User: The target is the histidine-containing phosphotransfer protein from Marchantia polymorpha: MMSPTIPARIERPSTRHFKHHRMIIVKNLYNDGWLNSHFHEILQLQDADNPAFVREILSLYVSDSRRLINLMNRPLGMDTVNYKEISVHVRGLLGSSLDIGAEGISKACLRLFNGTKAENKEETVLALKQLTSEFNKMKPKLEHLVQMERLILQSVLYRGWNDGHESSQIGCETKRSREA

The starting design is a 73-residue minibinder: MDDDDDDDDDSDEDFDEILDKAKELRKEFLRLFRRRPRNGKPDSEQAAAWYRSFLREIGRQVNELLDEFDRRR

The two are predicted to dock like this:
Amino acid sequence: MMSPTIPARIERPSTRHFKHHRMIIVKNLYNDGWLNSHFHEILQLQDADNPAFVREILSLYVSDSRRLINLMNRPLGMDTVNYKEISVHVRGLLGSSLDIGAEGISKACLRLFNGTKAENKEETVLALKQLTSEFNKMKPKLEHLVQMERLILQSVLYRGWNDGHESSQIGCETKRSREA
Amino acid sequence: MDDDDDDDDDSDEDFDEILDKAKELRKEFLRLFRRRPRNGKPDSEQAAAWYRSFLREIGRQVNELLDEFDRRR
Repeated sequence: MMSPTIPARIERPSTRHFKHHRMIIVKNLYNDGWLNSHFHEILQLQDADNPAFVREILSLYVSDSRRLINLMNRPLGMDTVNYKEISVHVRGLLGSSLDIGAEGISKACLRLFNGTKAENKEETVLALKQLTSEFNKMKPKLEHLVQMERLILQSVLYRGWNDGHESSQIGCETKRSREA
Repeated sequence: MDDDDDDDDDSDEDFDEILDKAKELRKEFLRLFRRRPRNGKPDSEQAAAWYRSFLREIGRQVNELLDEFDRRR
């Protein structure tokens, strides 16, 4: 009989620690130009009623972006390029990239779209290569945030389980608690 | 001597217009998301469904703007 009842008035130091690291990661992504203020607003949508929202949105974005890029590469390998097929996929990626605030990927998407409109194979290949490079740089940063969201949620769910293996909890936290 | 700074890059202005449209749609989405029906229990899946509906709307509006750019030539 494991009781998950959690007296949730005060965040554990581990939860506060992970939230602080998330804030630093997001601040650096903004300052380095990877994400704009739209992403901060996505963070503000997560609350007690939807505590995995950011994790879900970022995971969806990464998986959908990978799928769309793969789908665009395939037509470029054919003898006759179906530019309309590529255009459909890049429009989808443009919309989701604008939403999360990824301006670099969004600009690459517009450039690729323009290449497909011109039906210019060389320009389309170059634009897709640049888009793929931008995404590959962004992907590990977003995956890092996803992992941090998992750690935050995990720290909240486990704070009420103070059975025997937590008897050393006081020992682990003593250095911090005794600074006061 | 300002002899060179009229670099009138149409694609940069097109991108700024698309970005402004996305900002508009996002503000409207935030109002709707905050008022969304809630069934009394945590449900990230329902919130994600609202978000996916927003992604479809942003895609539709961006596509309309891209078509408008073609007409402006």

How does it sit on the target?

Advisor: It lays two helices across a mostly helical surface. From the first, Phe15 and Ile18 cover target Leu98 and Leu110, Arg26 forms salt bridges with target Glu41 and Asp99, and Leu30 and Phe33 meet target Leu45. The connecting loop reaches target Asp47 and Asp49, and the second helix runs from target Phe53 past Asp99 to Lys117. All structures and binding effects here are computed, with no experimental measurements behind them.

User: How would you categorise a candidate with the binder changes Phe54Tyr and Asn63Ser?

Advisor: Affinity-enhancing, by prediction. In the second helix, Tyr54 keeps phenylalanine's contact with target Asp99 and adds a hydrogen bond, a natural role for a hydroxyl beside a carboxylate. Asn63 touched and hydrogen-bonded to target Arg91, while Ser63 bonds to it through the backbone. The tyrosine is a plausible source of the gain, but neither change is tested alone. Both enter the working design.

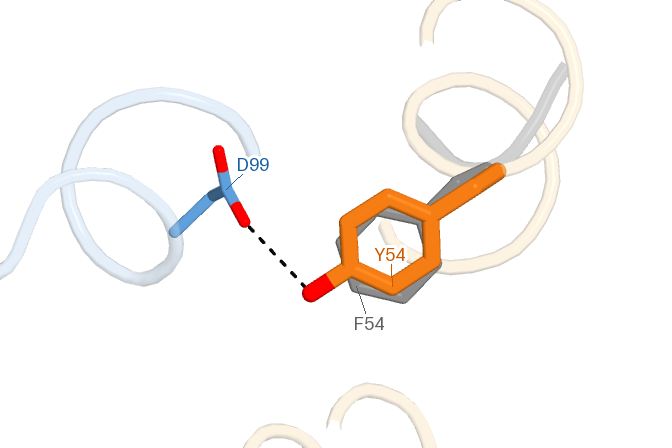
Phe54Tyr beside target Asp99, with the old side chain gray, the new one orange and target residues blue. Throughout, dashed lines are the polar contacts of just the one model drawn; a bond that most other predictions lack is treated as absent in the text.

User: What happens to binding with Phe15Gln and Leu30Ala?

Advisor: Predicted binding falls steeply. Phe15 lay against target Leu98, Ser106, Lys107 and Leu110, whereas polar Gln15 keeps only Leu110. Ala30 still meets target Leu45 but no longer reaches Glu41. The binder shifts, and despite some new contacts, Tyr51 loses target Asp99 and Phe33 loses target Leu45. Stripping hydrophobic bulk from two places on the first helix probably unseats it, though the blame can't be divided. Both are dropped.

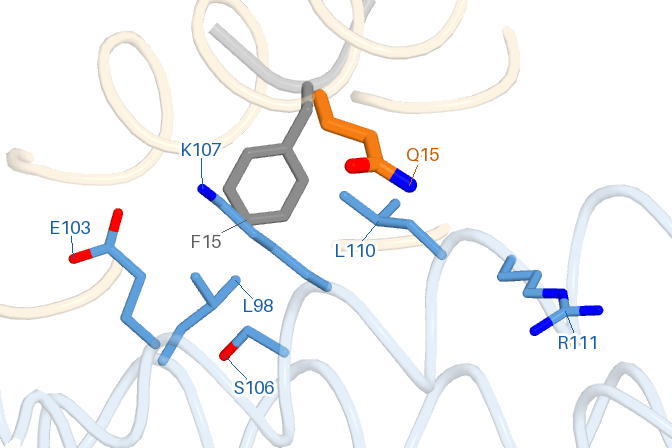
Phe15Gln with target Leu98, Ser106, Lys107 and Leu110.

User: How does Phe33Trp change binding?

Advisor: It leaves predicted binding about as it is. Like phenylalanine, Trp33 rests on target Leu45, and it adds a hydrogen bond to that residue's backbone. Such a bond may do little more than replace one with water. Phe33 stays.

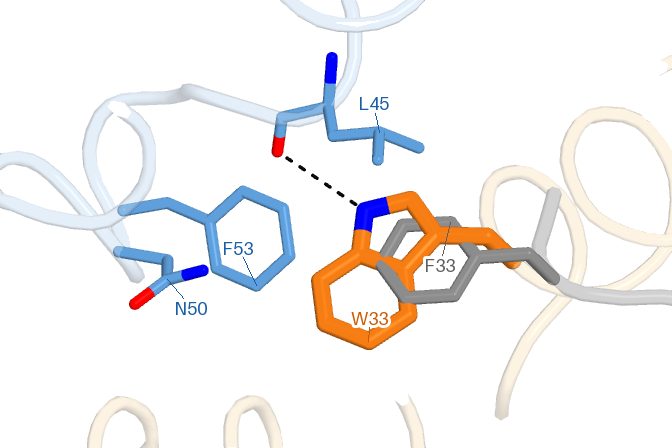
Phe33Trp with target Leu45, Asn50 and Phe53.

User: What is the verdict on Gly59Ile: tighter, looser or the same?

Advisor: Tighter, as modelled. Gly59, in the second helix, had no lasting contact, while Ile59 settles against target Gly92. A target glycine leaves room on a helix surface, and isoleucine probably fills it. Replacing the binder's glycine may also steady its own helix. Although binder Leu55 loses touch with target Asp99, the change joins the working design.

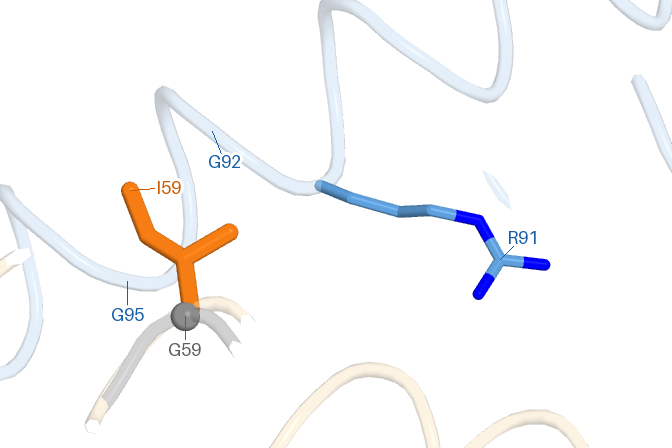
Gly59Ile with target Arg91, Gly92 and Gly95.

User: With Ile18Leu and Ala48Met, would the complex be more or less stable?

Advisor: More stable, the predictions say. Leu18 keeps isoleucine's contacts with target Leu98 and Leu110 and also reaches Leu94. Ala48 only grazed target Glu56, but the longer Met48 lies across Phe53, Glu56 and Ile57. Binder Leu19 also picks up target Glu103. Each change extends coverage of a hydrophobic patch, so either or both could be responsible. Both are carried forward.

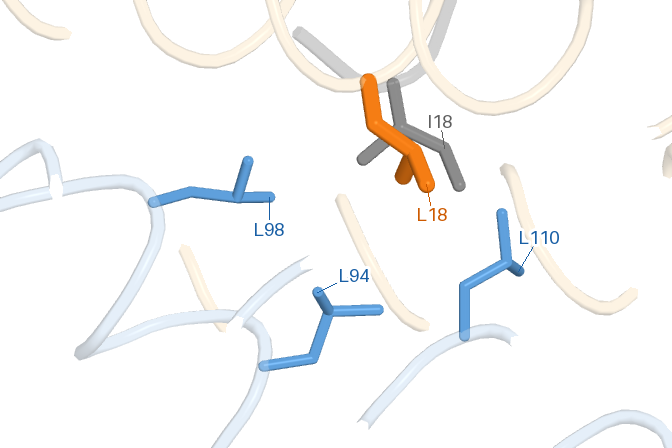
Ile18Leu with target Leu94, Leu98 and Leu110.

User: Does binding get better or worse with Ser11Gln?

Advisor: Most likely neither, by prediction. Ser11, early in the first helix, just brushes target Leu110, and glutamine makes fuller contact. A polar side chain at the rim probably gains little from meeting a leucine. Ser11 stays.

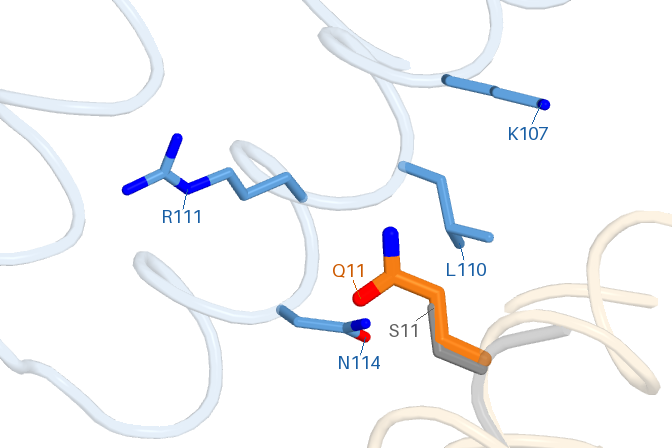
Ser11Gln with target Lys107, Leu110, Arg111 and Asn114.

User: How would you categorise Leu30Phe with Arg73Tyr?

Advisor: Affinity-neutral, as computed. Phe30 retains leucine's contact with target Leu45 but loses Glu41, and binder Arg26 nestles less closely against target Asp99. Position 73, the binder's C-terminus, has no persistent contact as either residue. Neither change is kept.

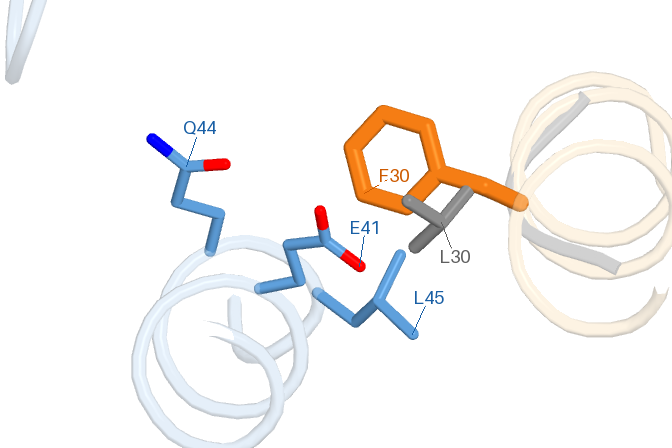
Leu30Phe with target Glu41, Gln44 and Leu45.

User: What happens to binding with Ser11Gln and Tyr51His?

Advisor: It is expected to stay put. Gln11 goes beyond serine's light touch to meet target Leu110 and Arg111. His51 preserves tyrosine's contacts with target Phe53 and Ile57 and the hydrogen bond to Asp99, but otherwise sits less snugly against Asp99. Histidine is also a ring that can donate a hydrogen bond, which may let it stand in here. The working design is unchanged.

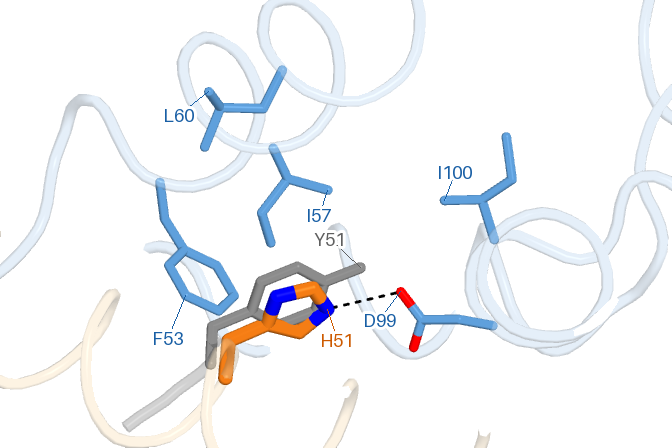
Tyr51His with target Phe53, Ile57 and Asp99.

User: How do Pro37Ile and Tyr51His together change binding?

Advisor: They erode predicted binding. In the loop, Pro37 had no regular partner, and Ile37 only skims target Asn50. His51 again keeps target Phe53, Ile57 and the bond to Asp99. Elsewhere, binder Arg38 loses its salt bridge to target Asp47, Leu18 loses target Leu98, and Phe29 loses target Leu45. A looser loop combined with a smaller ring might disturb the fit, but neither change can be blamed alone. Both are dropped.

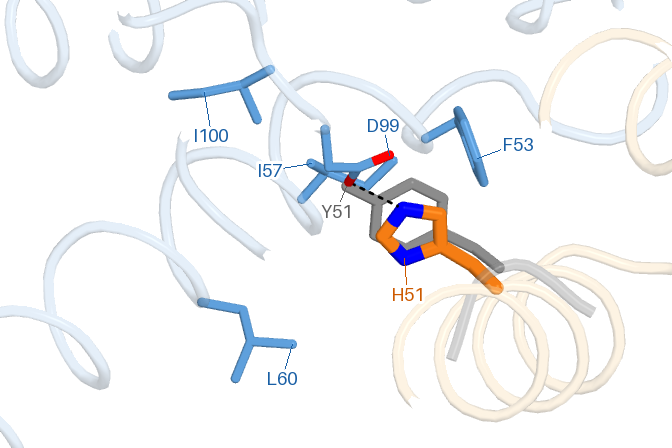
Tyr51His with target Phe53, Ile57, Leu60 and Asp99.

User: What is the verdict on Leu30Phe alone?

Advisor: About the same predicted binding. The ring again holds target Leu45 and gives up Glu41, while binder Leu18 slips off target Leu94. Leucine seems to be large enough already, and it stays.

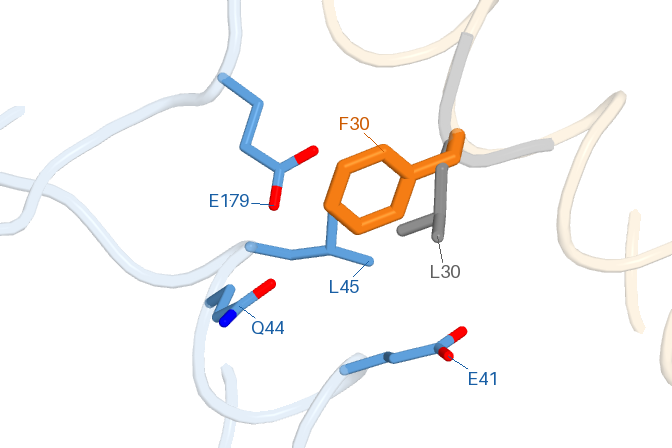
Leu30Phe with target Glu41, Gln44 and Leu45.

User: Would Ala47Leu make the complex more or less stable?

Advisor: About equally stable, as modelled. Near the start of the second helix, Leu47 meets target Asn50 and Phe53, just as alanine did. The extra bulk finds no new partner, and the backbone hydrogen bond between binder Asp43 and target Asp49 disappears. Ala47 remains.

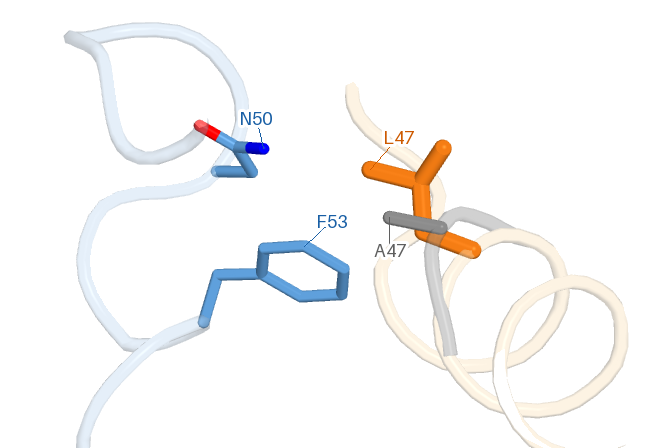
Ala47Leu with target Asn50 and Phe53.

User: Does binding get better or worse with Leu30Phe and Ser44Pro?

Advisor: Neither, the predictions suggest. This time Phe30 keeps target Glu41 and Leu45 and adds Ile42. Pro44, like serine, only brushes target Asp49 and Asn50, and proline is often tolerated at the start of a helix. Binder Asp43 loses its backbone bond to target Asp49, perhaps offsetting any gain. Neither change is adopted.

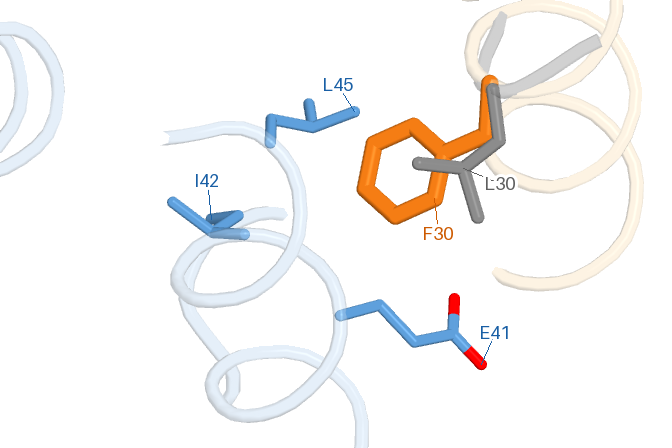
Leu30Phe with target Glu41, Ile42 and Leu45.

User: How would you categorise Glu45Ala?

Advisor: Predicted affinity-neutral. This second-helix position makes no sustained target contact as glutamate or alanine, so removing the charge seems to cost nothing. Glu45 stays.

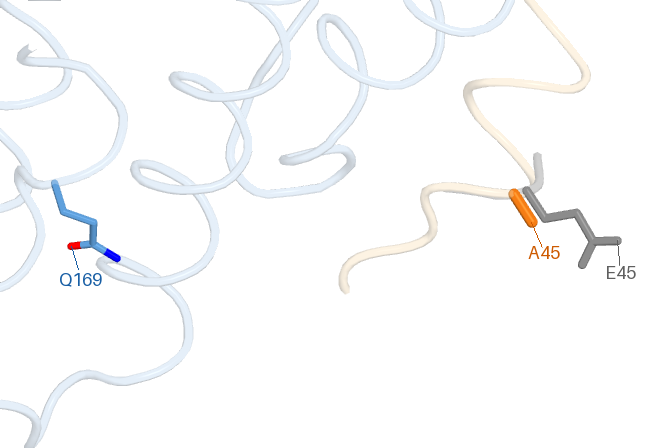
Glu45Ala with target Gln169.

User: What happens to binding with Ser11Gln and Leu19Val?

Advisor: Computed binding holds about level. Gln11 lightly touches target Arg111 and Asn114 as well as Leu110. The shorter Val19 gives up leucine's contact with target Glu103 and only grazes His38 and Leu98, which suggests that contact is dispensable. Neither is kept.

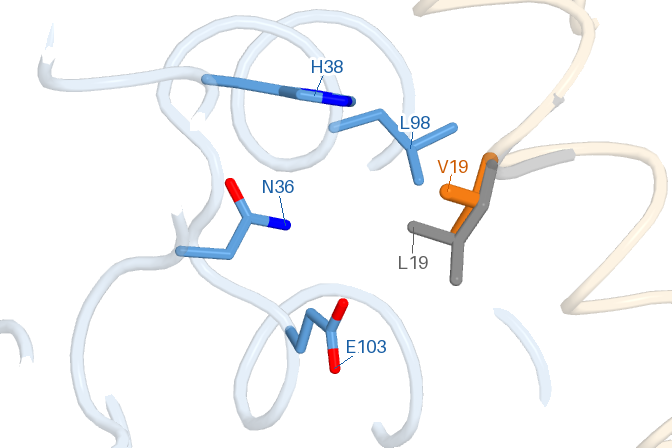
Leu19Val with target His38, Leu98 and Glu103.

User: How do Glu45Lys and Ser63Pro change binding?

Advisor: They weaken it, by prediction. Lys45, like glutamate, stays clear of the target. Pro63 still touches target Arg91 but lacks serine's backbone hydrogen bond to it, and binder Leu18 loses target Leu94. Proline tends to distort the middle of a helix, making it the likelier cause, though the charge reversal isn't tested alone. Both are dropped.

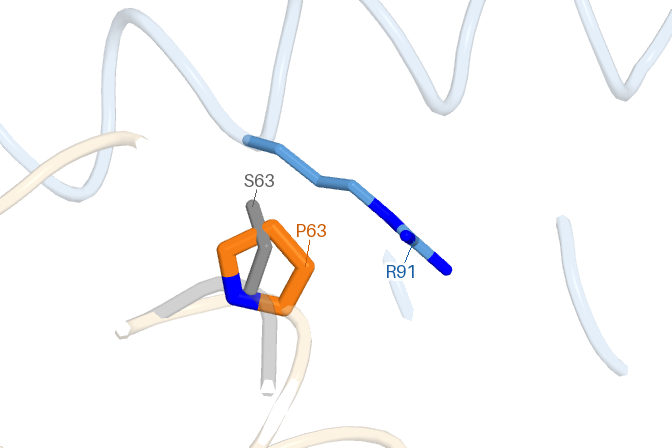
Ser63Pro beside target Arg91.

User: What is the verdict on Asp4Ala with Ser11Gln?

Advisor: The same, as predicted. Position 4, in the acidic tail, doesn't engage the target as either residue. Gln11 extends serine's glancing contact from target Leu110 to Arg111 and Asn114, apparently too lightly to matter. The working design stands.

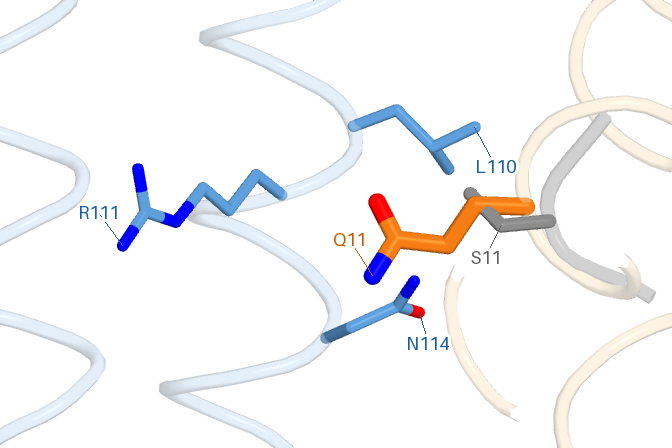
Ser11Gln with target Leu110, Arg111 and Asn114.

User: Would Pro37Ile alone make the complex more or less stable?

Advisor: About equally stable, as computed. Ile37 skims target Asn50, where proline had no partner. Farther off, binder Phe15 trades target Glu103, Ser106 and Lys107 for Asn114, while Leu19 gains target Leu98 and Leu110. The earlier decline with Tyr51His may therefore reflect the combination, though the contacts don't settle why. Pro37 stays.

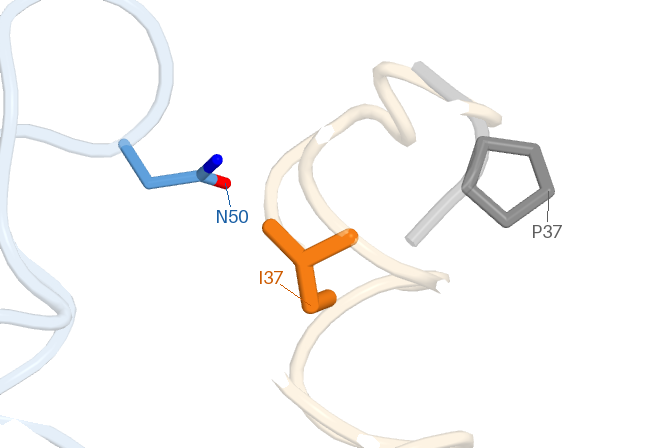
Pro37Ile near target Asn50, with the old binder laid onto the new pose.

User: Which design comes out best overall?

Advisor: The working design with Ile18Leu, Ala48Met, Phe54Tyr, Gly59Ile and Asn63Ser, which has a confidently modelled interface and is predicted to bind far better than the start: MDDDDDDDDDSDEDFDELLDKAKELRKEFLRLFRRRPRNGKPDSEQAMAWYRSYLREIIRQVSELLDEFDRRR

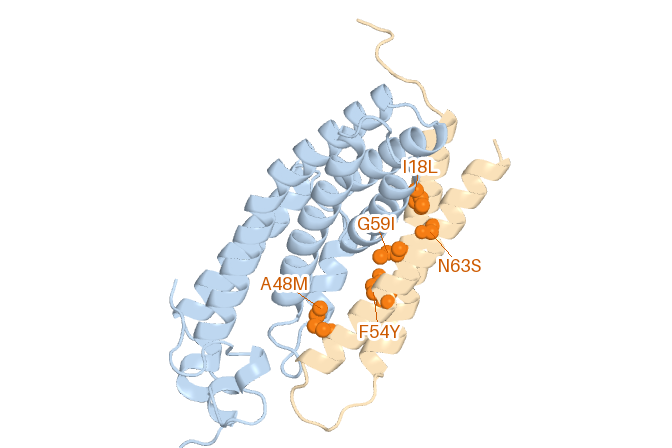
The whole final complex, with the target pale blue, the binder pale orange and side chains that differ from the start as orange spheres.

User: What does this target want from a binder?

Advisor: The predictions favor hydrophobic coverage around a polar center. Binder Phe15 and Leu18 cover the target's Leu94, Leu98 and Leu110 patch. Leu30 and Phe33 cover target Leu45, where larger rings bring no clear gain, and Met48 and Tyr51 cover target Phe53 and Ile57. The best-supported single change is isoleucine at 59, over target Gly92.

At the center, target Asp99 is partnered by hydrogen-bond donors: binder Arg26, Tyr51 and Tyr54. At the edges, the favored design pairs opposite charges, with Arg38 meeting target Asp47 and Asp49, Asp67 meeting target Arg91, and Asp70 meeting target Lys117.

The predictions argue against shrinking Phe15 and Leu30 together, pairing Pro37Ile with Tyr51His, or placing proline mid-helix at 63, at least alongside Glu45Lys. They show little to gain from the changes tried at the rim or away from the interface.